A minibinder against bacterial acylphosphatase

The target was a bacterial acylphosphatase, a small enzyme that hydrolyses acyl phosphates. Its site comprised a helix bearing aromatic and basic side chains, together with neighbouring loops and strands.

Target sequence: MLQYKLKIVGVVQGVGFRYFVRQKATRLELTGAVWNCPDGSVEVVVQGEQALLDQLVEQCKLGPAYSKVATVDVEREEVCDNLMGFEIRR

Starting binder, 92 residues: SLKEYQSFIKPLVVEARKAFKEGGEEGVVAFLEEVVEAIPDPTKAMDIYFAMQDGVFDSPDPNEEIIDIKDKHSVKVEKIVDKKKAEKEANQ

Co-folded model of the target and the binder:
């Protein structure tokens, strides 16, 4: 059980990015959350097995069809409480 | 990509919000399912659905009302997409 924090920069808001992440993460059985940031980025906190977390990171580098991903920063964090499900935070 | 959004996604978002005004949650959900049904390619259908959800439920326009509905409609849309994937694989 690891925890990643992702910061996704580019044309990533208003293009379905958060919904794309939730769908991918849910299919990988990962838990966490995704949200839009005021600076125009999308951030993700996600927990699970390293191989599955790394697969999600690769999906985020691609993004949904209408996005344009410039960078994906990955930071490994300490696992605090286990998160349940995967949610979009407003 | 911005041109594709404005020429294709934005009109669908406008129609979806109109469907909400006319039929509430059920109206907008039915329209979203109809759009996904009409798109033969399952990957494209899912990407369009992602973009529409963002535009319909989370509009950045301060003059547009935020539409807050339950997530159970995504399960139905995913079933539609999964059916399309199965049909595509059977045709290979």
């Amino acid at each position: 059980m690891l925890q990643y924090k992702l910061k996704i920069v580019g044309v990533v808001q208003g293009v379905g990015f958060r919904y794309f992440v939730r769908q991918k993460a849910t299919r990988l059985e990962l838990t966490g959350a995704v949200w839009n940031c005021p600076d125009g980025s999308v951030e993700v906190v996600v927990q699970g097995e390293q191989a599955l977390l790394d697969q999600l990171v690769e999906q985020c580098k691609l993004g949904p069809a209408y996005s344009k991903v410039a960078t994906v920063d990955v930071e490994r964090e300490e696992v605090c409480d286990n998160l349940m499900g995967f949610e979009i935070r407003r | 990509s911005l041109k594709e959004y404005q020429s294709f996604i934005k009109p669908l978002v406008v129609e979806a919000r109109k469907a909400f005004k006319e039929g509430g949650e059920e109206g907008v959900v039915a329209f979203l399912e109809e759009v996904v049904e009409a798109i033969p390619d399952p990957t494209k259908a899912m990407d369009i659905y992602f973009a529409m959800q963002d535009g319909v439920f989370d509009s950045p326009d301060p003059n547009e009302e935020i539409i807050d509905i339950k997530d159970k409609h995504s399960v139905k849309v995913e079933k539609i997409v999964d059916k399309k994937k199965a049909e595509k694989e059977a045709n290979q």

No binding was measured for this account; every structure and outcome was predicted.

At the start, the binder's helix 3 lay against the target's Gly14–Gly16 loop and the helix following it. Helix 1 met target Tyr66, while helix 4 presented acidic groups to target Arg22 and Arg27. Each candidate was made by changing the best binder so far, called the parent, and replaced it only by outranking it.

1. The Y5F candidate, changed in helix 1, appeared in the prediction to bind more strongly than the parent. Tyrosine had only grazed target Gly14 and Tyr66, whereas phenylalanine rested against Tyr66. Removing the hydroxyl may have let the rings meet more comfortably, although contacts also shifted elsewhere, with binder Asp71 reaching target Thr26 and Arg27. Y5F was carried forward.

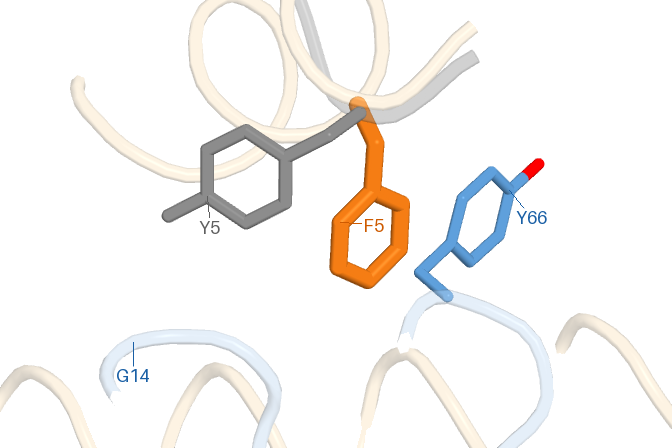
Y5F beside target Gly14 and Tyr66, with the old side chain gray, the new one orange and target residues blue. Each close-up shows one of several predicted models, with close polar atoms joined by dashes; the text goes by what most predictions agree on, which may be fewer bonds.

2. After M46E in helix 3, modelled binding moved downward. Both side chains merely brushed target Gln23, so direct contacts explained little. Elsewhere, salt bridges rearranged and binder Glu78 lost its hydrogen bond to that glutamine, suggesting an indirect effect of the added charge. The parent was kept.

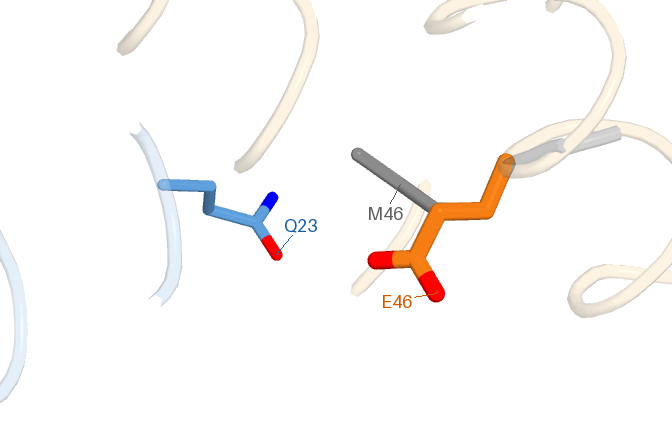
M46E beside target Gln23.

3. With F5Y and D54E installed, the candidate was expected to be an inferior binder. In helix 3, the longer acid kept the salt bridge to target Arg18 and added a hydrogen bond to the target's Val15 backbone. However, the pose shifted, binder Phe57 left target Tyr19, Ile88 and Arg90, and the restored tyrosine scarcely reached target Tyr66. Both changes were discarded, their shares of the loss unresolved.

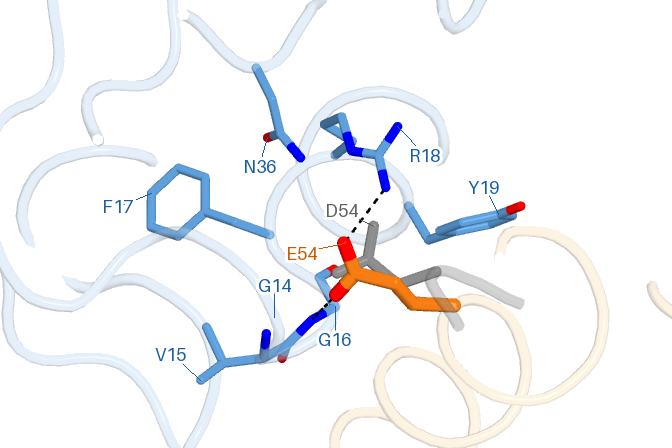
D54E with target Gly14 through Tyr19 and Asn36.

4. Against the parent, F50I lost heavily on predicted binding. The phenylalanine on helix 3 had spanned target Gly16, Tyr19, Phe20 and Gln23, while isoleucine reached only Gly16. A shorter, branched side chain apparently could not cover this partly aromatic surface as a broad ring did. Phenylalanine stayed.

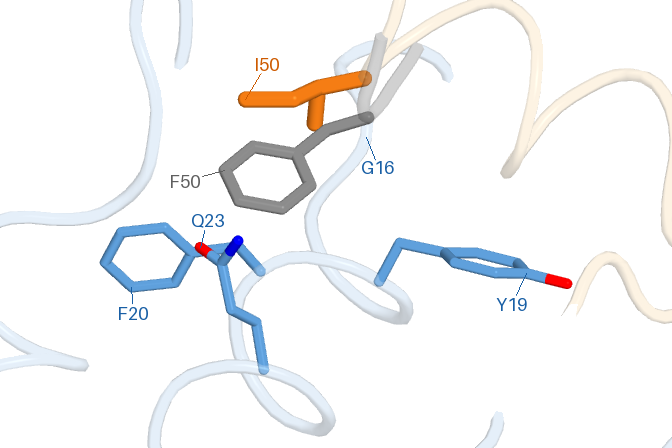
F50I among target Gly16, Tyr19, Phe20 and Gln23.

5. For D68M in helix 4, the direction of computed binding was steeply downward. Aspartate had hydrogen-bonded to target Tyr19 and formed a salt bridge with Arg22. Methionine instead leaned on target Ile88, a nonpolar contact that seemingly did not compensate in this parent. The change was dropped.

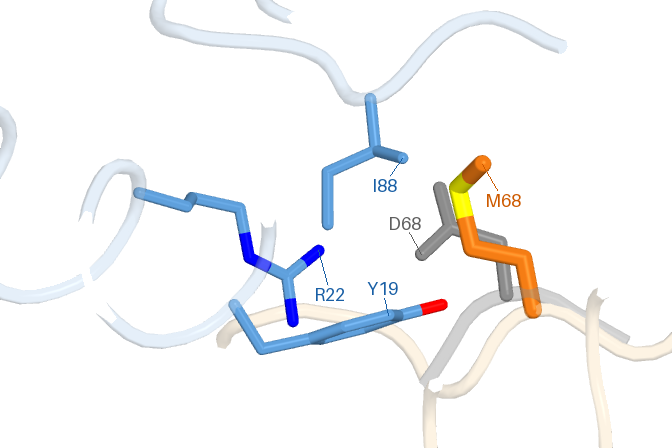
D68M with target Tyr19, Arg22 and Ile88.

6. The predicted effect of D58K with I69E was greatly reduced engagement, and no reliable pose emerged. Binder Asp58 in helix 3 had paired with target Arg18, and Ile69 in helix 4 had shared a backbone hydrogen bond with target Arg22. Lysine facing arginine could have been repulsive, but the changes were not separated. Neither was kept.

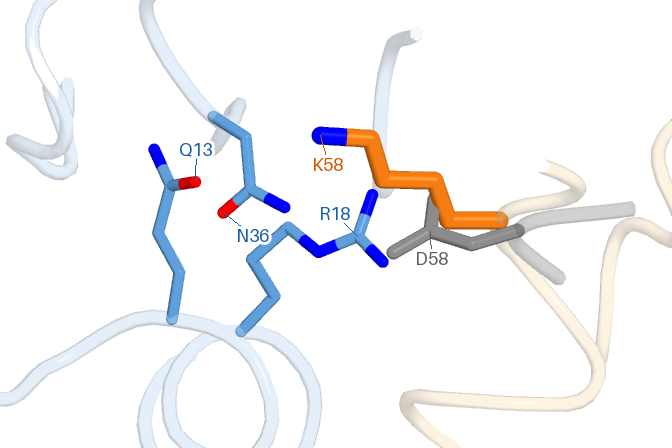
D58K near target Gln13, Arg18 and Asn36.

7. The candidate combining D47Y, A51L, D54Q and D71R seemed, by computation, to bind far more weakly and could not be placed with confidence. In the parent, binder Asp47 and Ala51 lay near target Ala65 and Val15 respectively, while binder Asp54 and Asp71 paired with target Arg18 and Arg27. Added bulk and lost charge complementarity were both plausible causes. The parent stood.

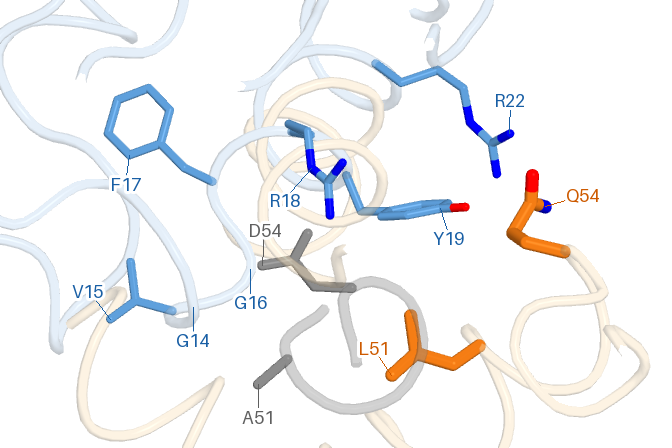
D54Q and A51L laid onto the parent's pose, with target Gly14 through Tyr19 and Arg22.

8. Following L2R and D68L, modelled binding fell sharply, leaving no trustworthy pose. Leu2 in helix 1 had lightly touched target Val11, Val15 and Tyr66. The pair put a charge beside that largely nonpolar patch and removed the acid facing target Arg22. Either could have mattered, and both were set aside.

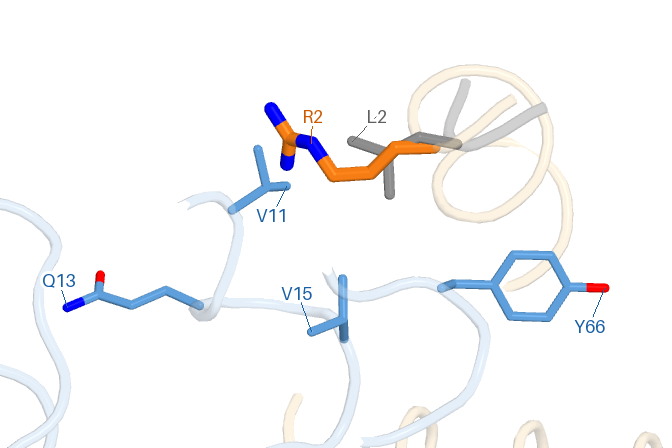
L2R near target Val11, Gln13, Val15 and Tyr66.

9. With F57L in helix 3, the candidate was predicted to be a roughly equivalent binder. Leucine retained the ring's contacts with target Tyr19 and Arg90 but not Ile88, while binder Asp71 and Glu78 gained packing against the target helix. An aromatic ring thus seemed dispensable here. The parent remained.

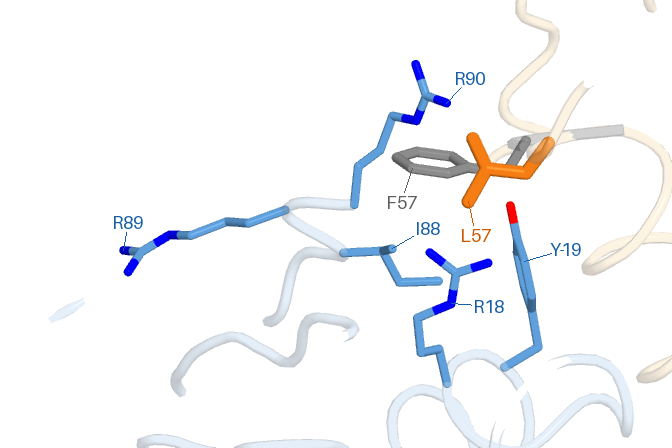
F57L with target Tyr19, Ile88 and Arg90 and their neighbours.

10. Compared with the parent, D54H lost by a wide margin in computed binding and gave no dependable pose. Aspartate had hydrogen-bonded to the target's Gly16 backbone while pairing with Arg18. Backbone amides beside an arginine make a natural anion site, for which a bulkier, mostly neutral ring was probably ill suited. Aspartate stayed.

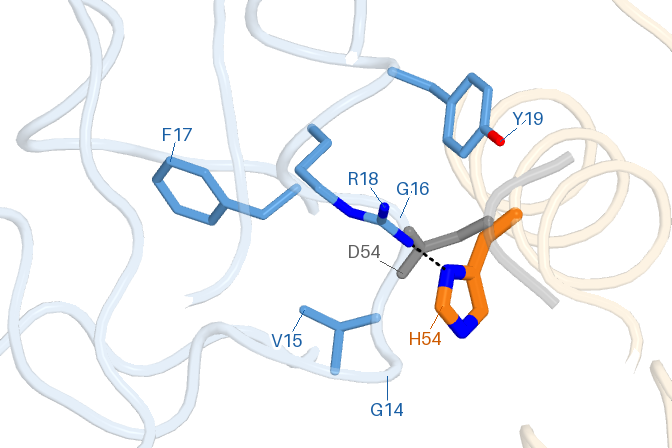
D54H beside target Gly14 through Tyr19.

11. For L2W, M46T, A51L and E78L together, predicted binding ran far below the parent's, with the pose unresolved. The first three positions had made only glancing contacts, but Glu78 in helix 4 had hydrogen-bonded to target Gln23 and paired with Arg27. Losing those interactions, or crowding target Val15, might have been responsible. None was retained.

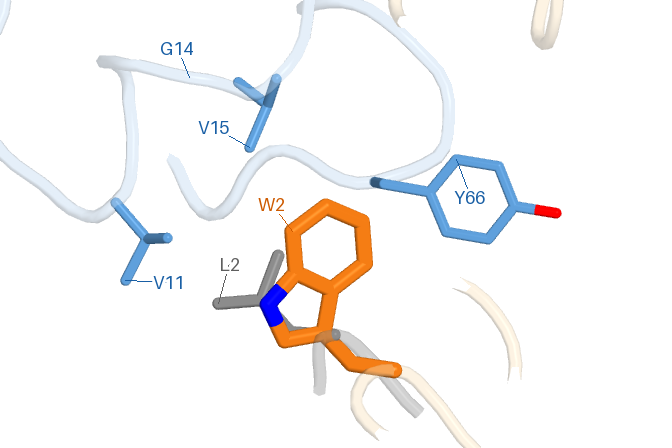
L2W near target Val11, Gly14, Val15 and Tyr66.

12. The modelled effect of D47G with F57L, both in helix 3, was improved engagement. Aspartate had rested on target Ala65; glycine only skimmed that region, and leucine again met target Tyr19 and Arg90. Binder Lys44 and Ile48 now settled against target Tyr66, and binder Phe5 against target Val15. Since F57L alone had tied, removing the aspartate side chain may have allowed a closer fit, independently or with the leucine. This candidate became the parent.

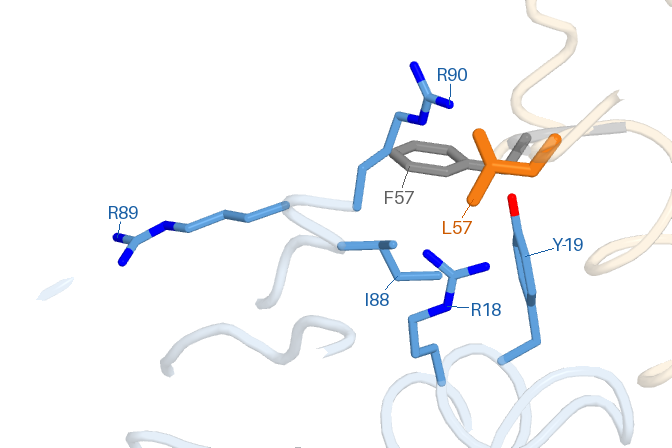
F57L beside target Arg18, Tyr19 and Ile88 through Arg90.

13. The candidate bearing D58Y and E78S appeared in the model to bind much less strongly, and its placement was uncertain. Binder Asp58 had paired with target Arg18 and Arg90, while binder Glu78 had engaged target Gln23 and Arg27. Neutral replacements could not supply those salt bridges, a likely reason for the joint loss. Neither advanced.

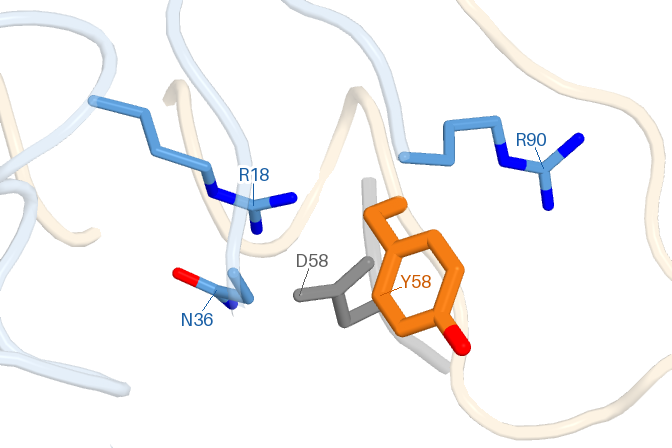
D58Y with target Arg18, Asn36 and Arg90.

14. With V35I, D54E, L57H and D71S in place, a poorer binder was predicted. Position 35 in helix 2 remained without steady target contact, and histidine kept leucine's partners. Glutamate added a hydrogen bond to the target's Gly14 backbone, but serine gave up the salt bridge to target Arg27, and binder Ala51 lost its packing on target Val15. As in candidate 3, extra bonding to the loop did not ensure a gain. The parent was kept.

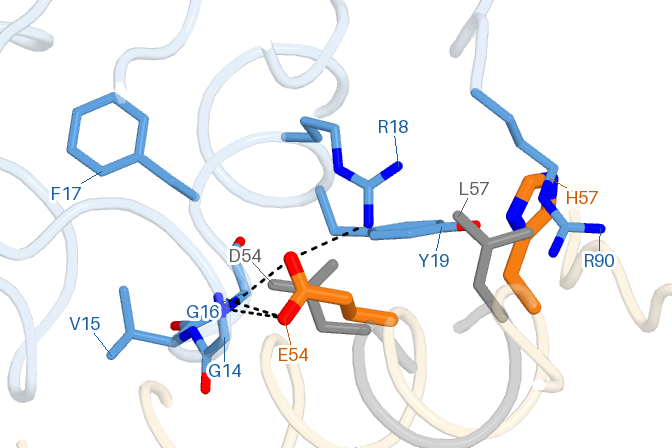
D54E and L57H with target Gly14 through Tyr19 and Arg90.

15. Against the parent, E64Q in helix 4 lost heavily on expected binding. Neither side chain touched the target steadily, although binder Asp54 lost its hydrogen bond to the target's Val15 backbone. Weaker long-range attraction to the basic site was conceivable, but the contacts did not explain so large an effect. Glutamate stayed.

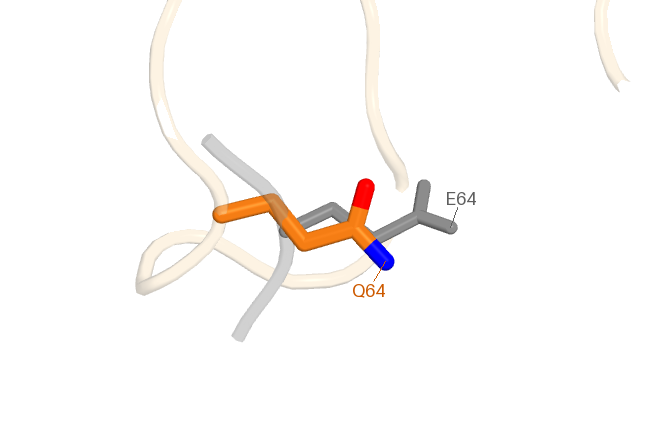
E64Q, with the parent laid onto the new pose and no target residue close enough to draw.

16. For G47S with E78L, the computed direction of binding was sharply downward. Serine hydrogen-bonded to the target's Ala65 backbone and pressed on Tyr66, but binder Phe5 and Ile48 lost the packing gained in candidate 12. Leucine meanwhile forfeited glutamate's bonds to target Gln23 and Arg27. Either disturbance could have outweighed the new bond, and both changes were dropped.

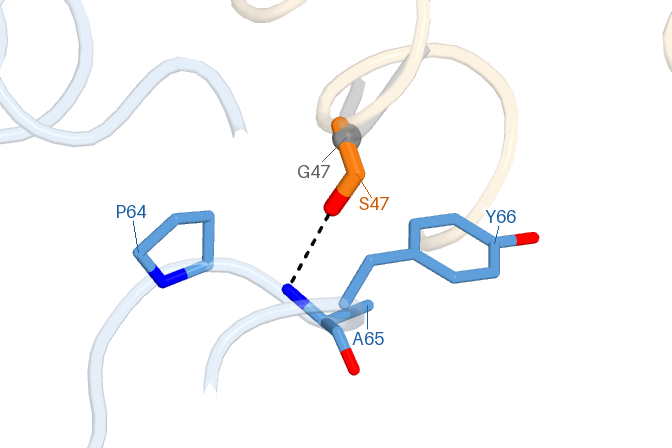
G47S beside target Pro64, Ala65 and Tyr66.

17. The predicted effect of A16I in helix 1, G55K in helix 3, and K70I and S74A in helix 4 was improved engagement. None of the new residues held a steady target contact; binder Lys70 and Ser74 had only brushed target Arg22 and Arg27. Elsewhere, binder Gln6 gained a hydrogen bond to the target's Gly14 backbone, and binder Glu64 and Asp71 paired with target Arg90 and Arg22 respectively, while binder Asp68 and Ile69 lost their polar contacts. The benefit was presumably indirect and could not be assigned to any one change. All four were carried forward.

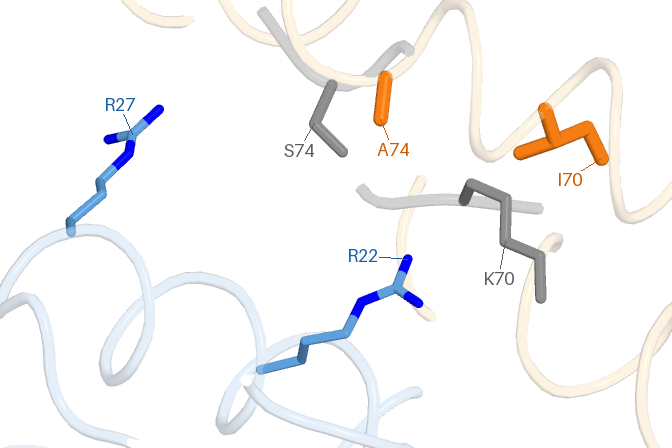
S74A and K70I near target Arg22 and Arg27.

18. After E64I and D71F, modelled binding moved far downward. The salt bridges these positions had made to target Arg90 and Arg22 disappeared; isoleucine found no steady partner, and phenylalanine lay against target Gln23. New contacts, including binder Ile67 on target Tyr19, apparently could not make up for the acids. The parent stood.

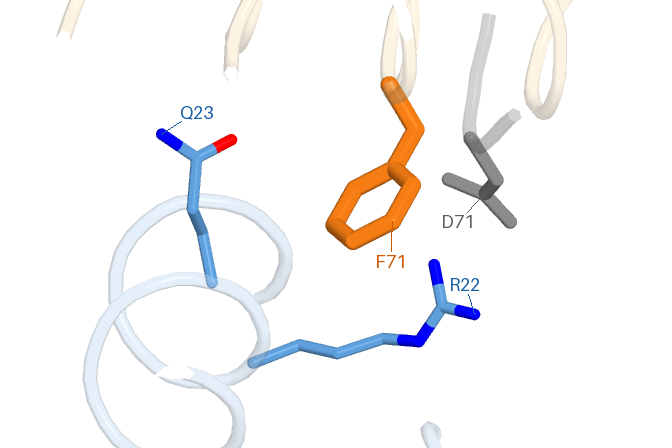
D71F with target Arg22 and Gln23, the parent laid onto the new pose.

The best design was candidate 17, carrying Y5F, A16I, D47G, G55K, F57L, K70I and S74A. Its predicted binding ranked far above the starting binder's, and its interface was modelled with confidence.

Final sequence: SLKEFQSFIKPLVVEIRKAFKEGGEEGVVAFLEEVVEAIPDPTKAMGIYFAMQDKVLDSPDPNEEIIDIIDKHAVKVEKIVDKKKAEKEANQ

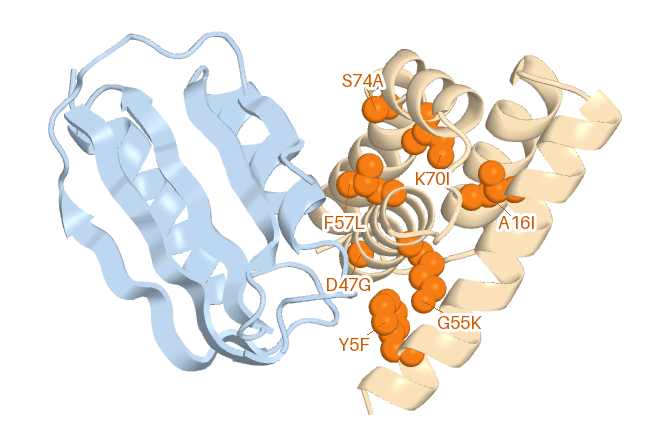
The final complex, with the target pale blue, the binder pale orange and side chains differing from the start as orange spheres.

Taken together, the predictions favoured a binder centred on a broad aromatic ring at position 50, covering target Gly16, Tyr19, Phe20 and Gln23, and an aspartate at 54, joining the target's Gly14–Gly16 backbone to Arg18. Beside these, they favoured phenylalanine at 5 and glycine at 47, with binder Lys44 and Ile48 against target Tyr66. Leucine sufficed at 57. Acids at binder positions 58, 64, 71, 78 and 82 complemented the target's arginines, and Asp68 mattered when tested alone, although its contacts later lapsed.

The predictions disfavoured replacing the ring at 50 with a smaller branched group, enlarging the residue at 54, and neutralising or reversing the acids facing arginines. The evidence at 58, 71 and 78 came only from combined changes, and 82 was never varied. A new hydrogen bond or nonpolar contact was not by itself a sign of stronger predicted binding.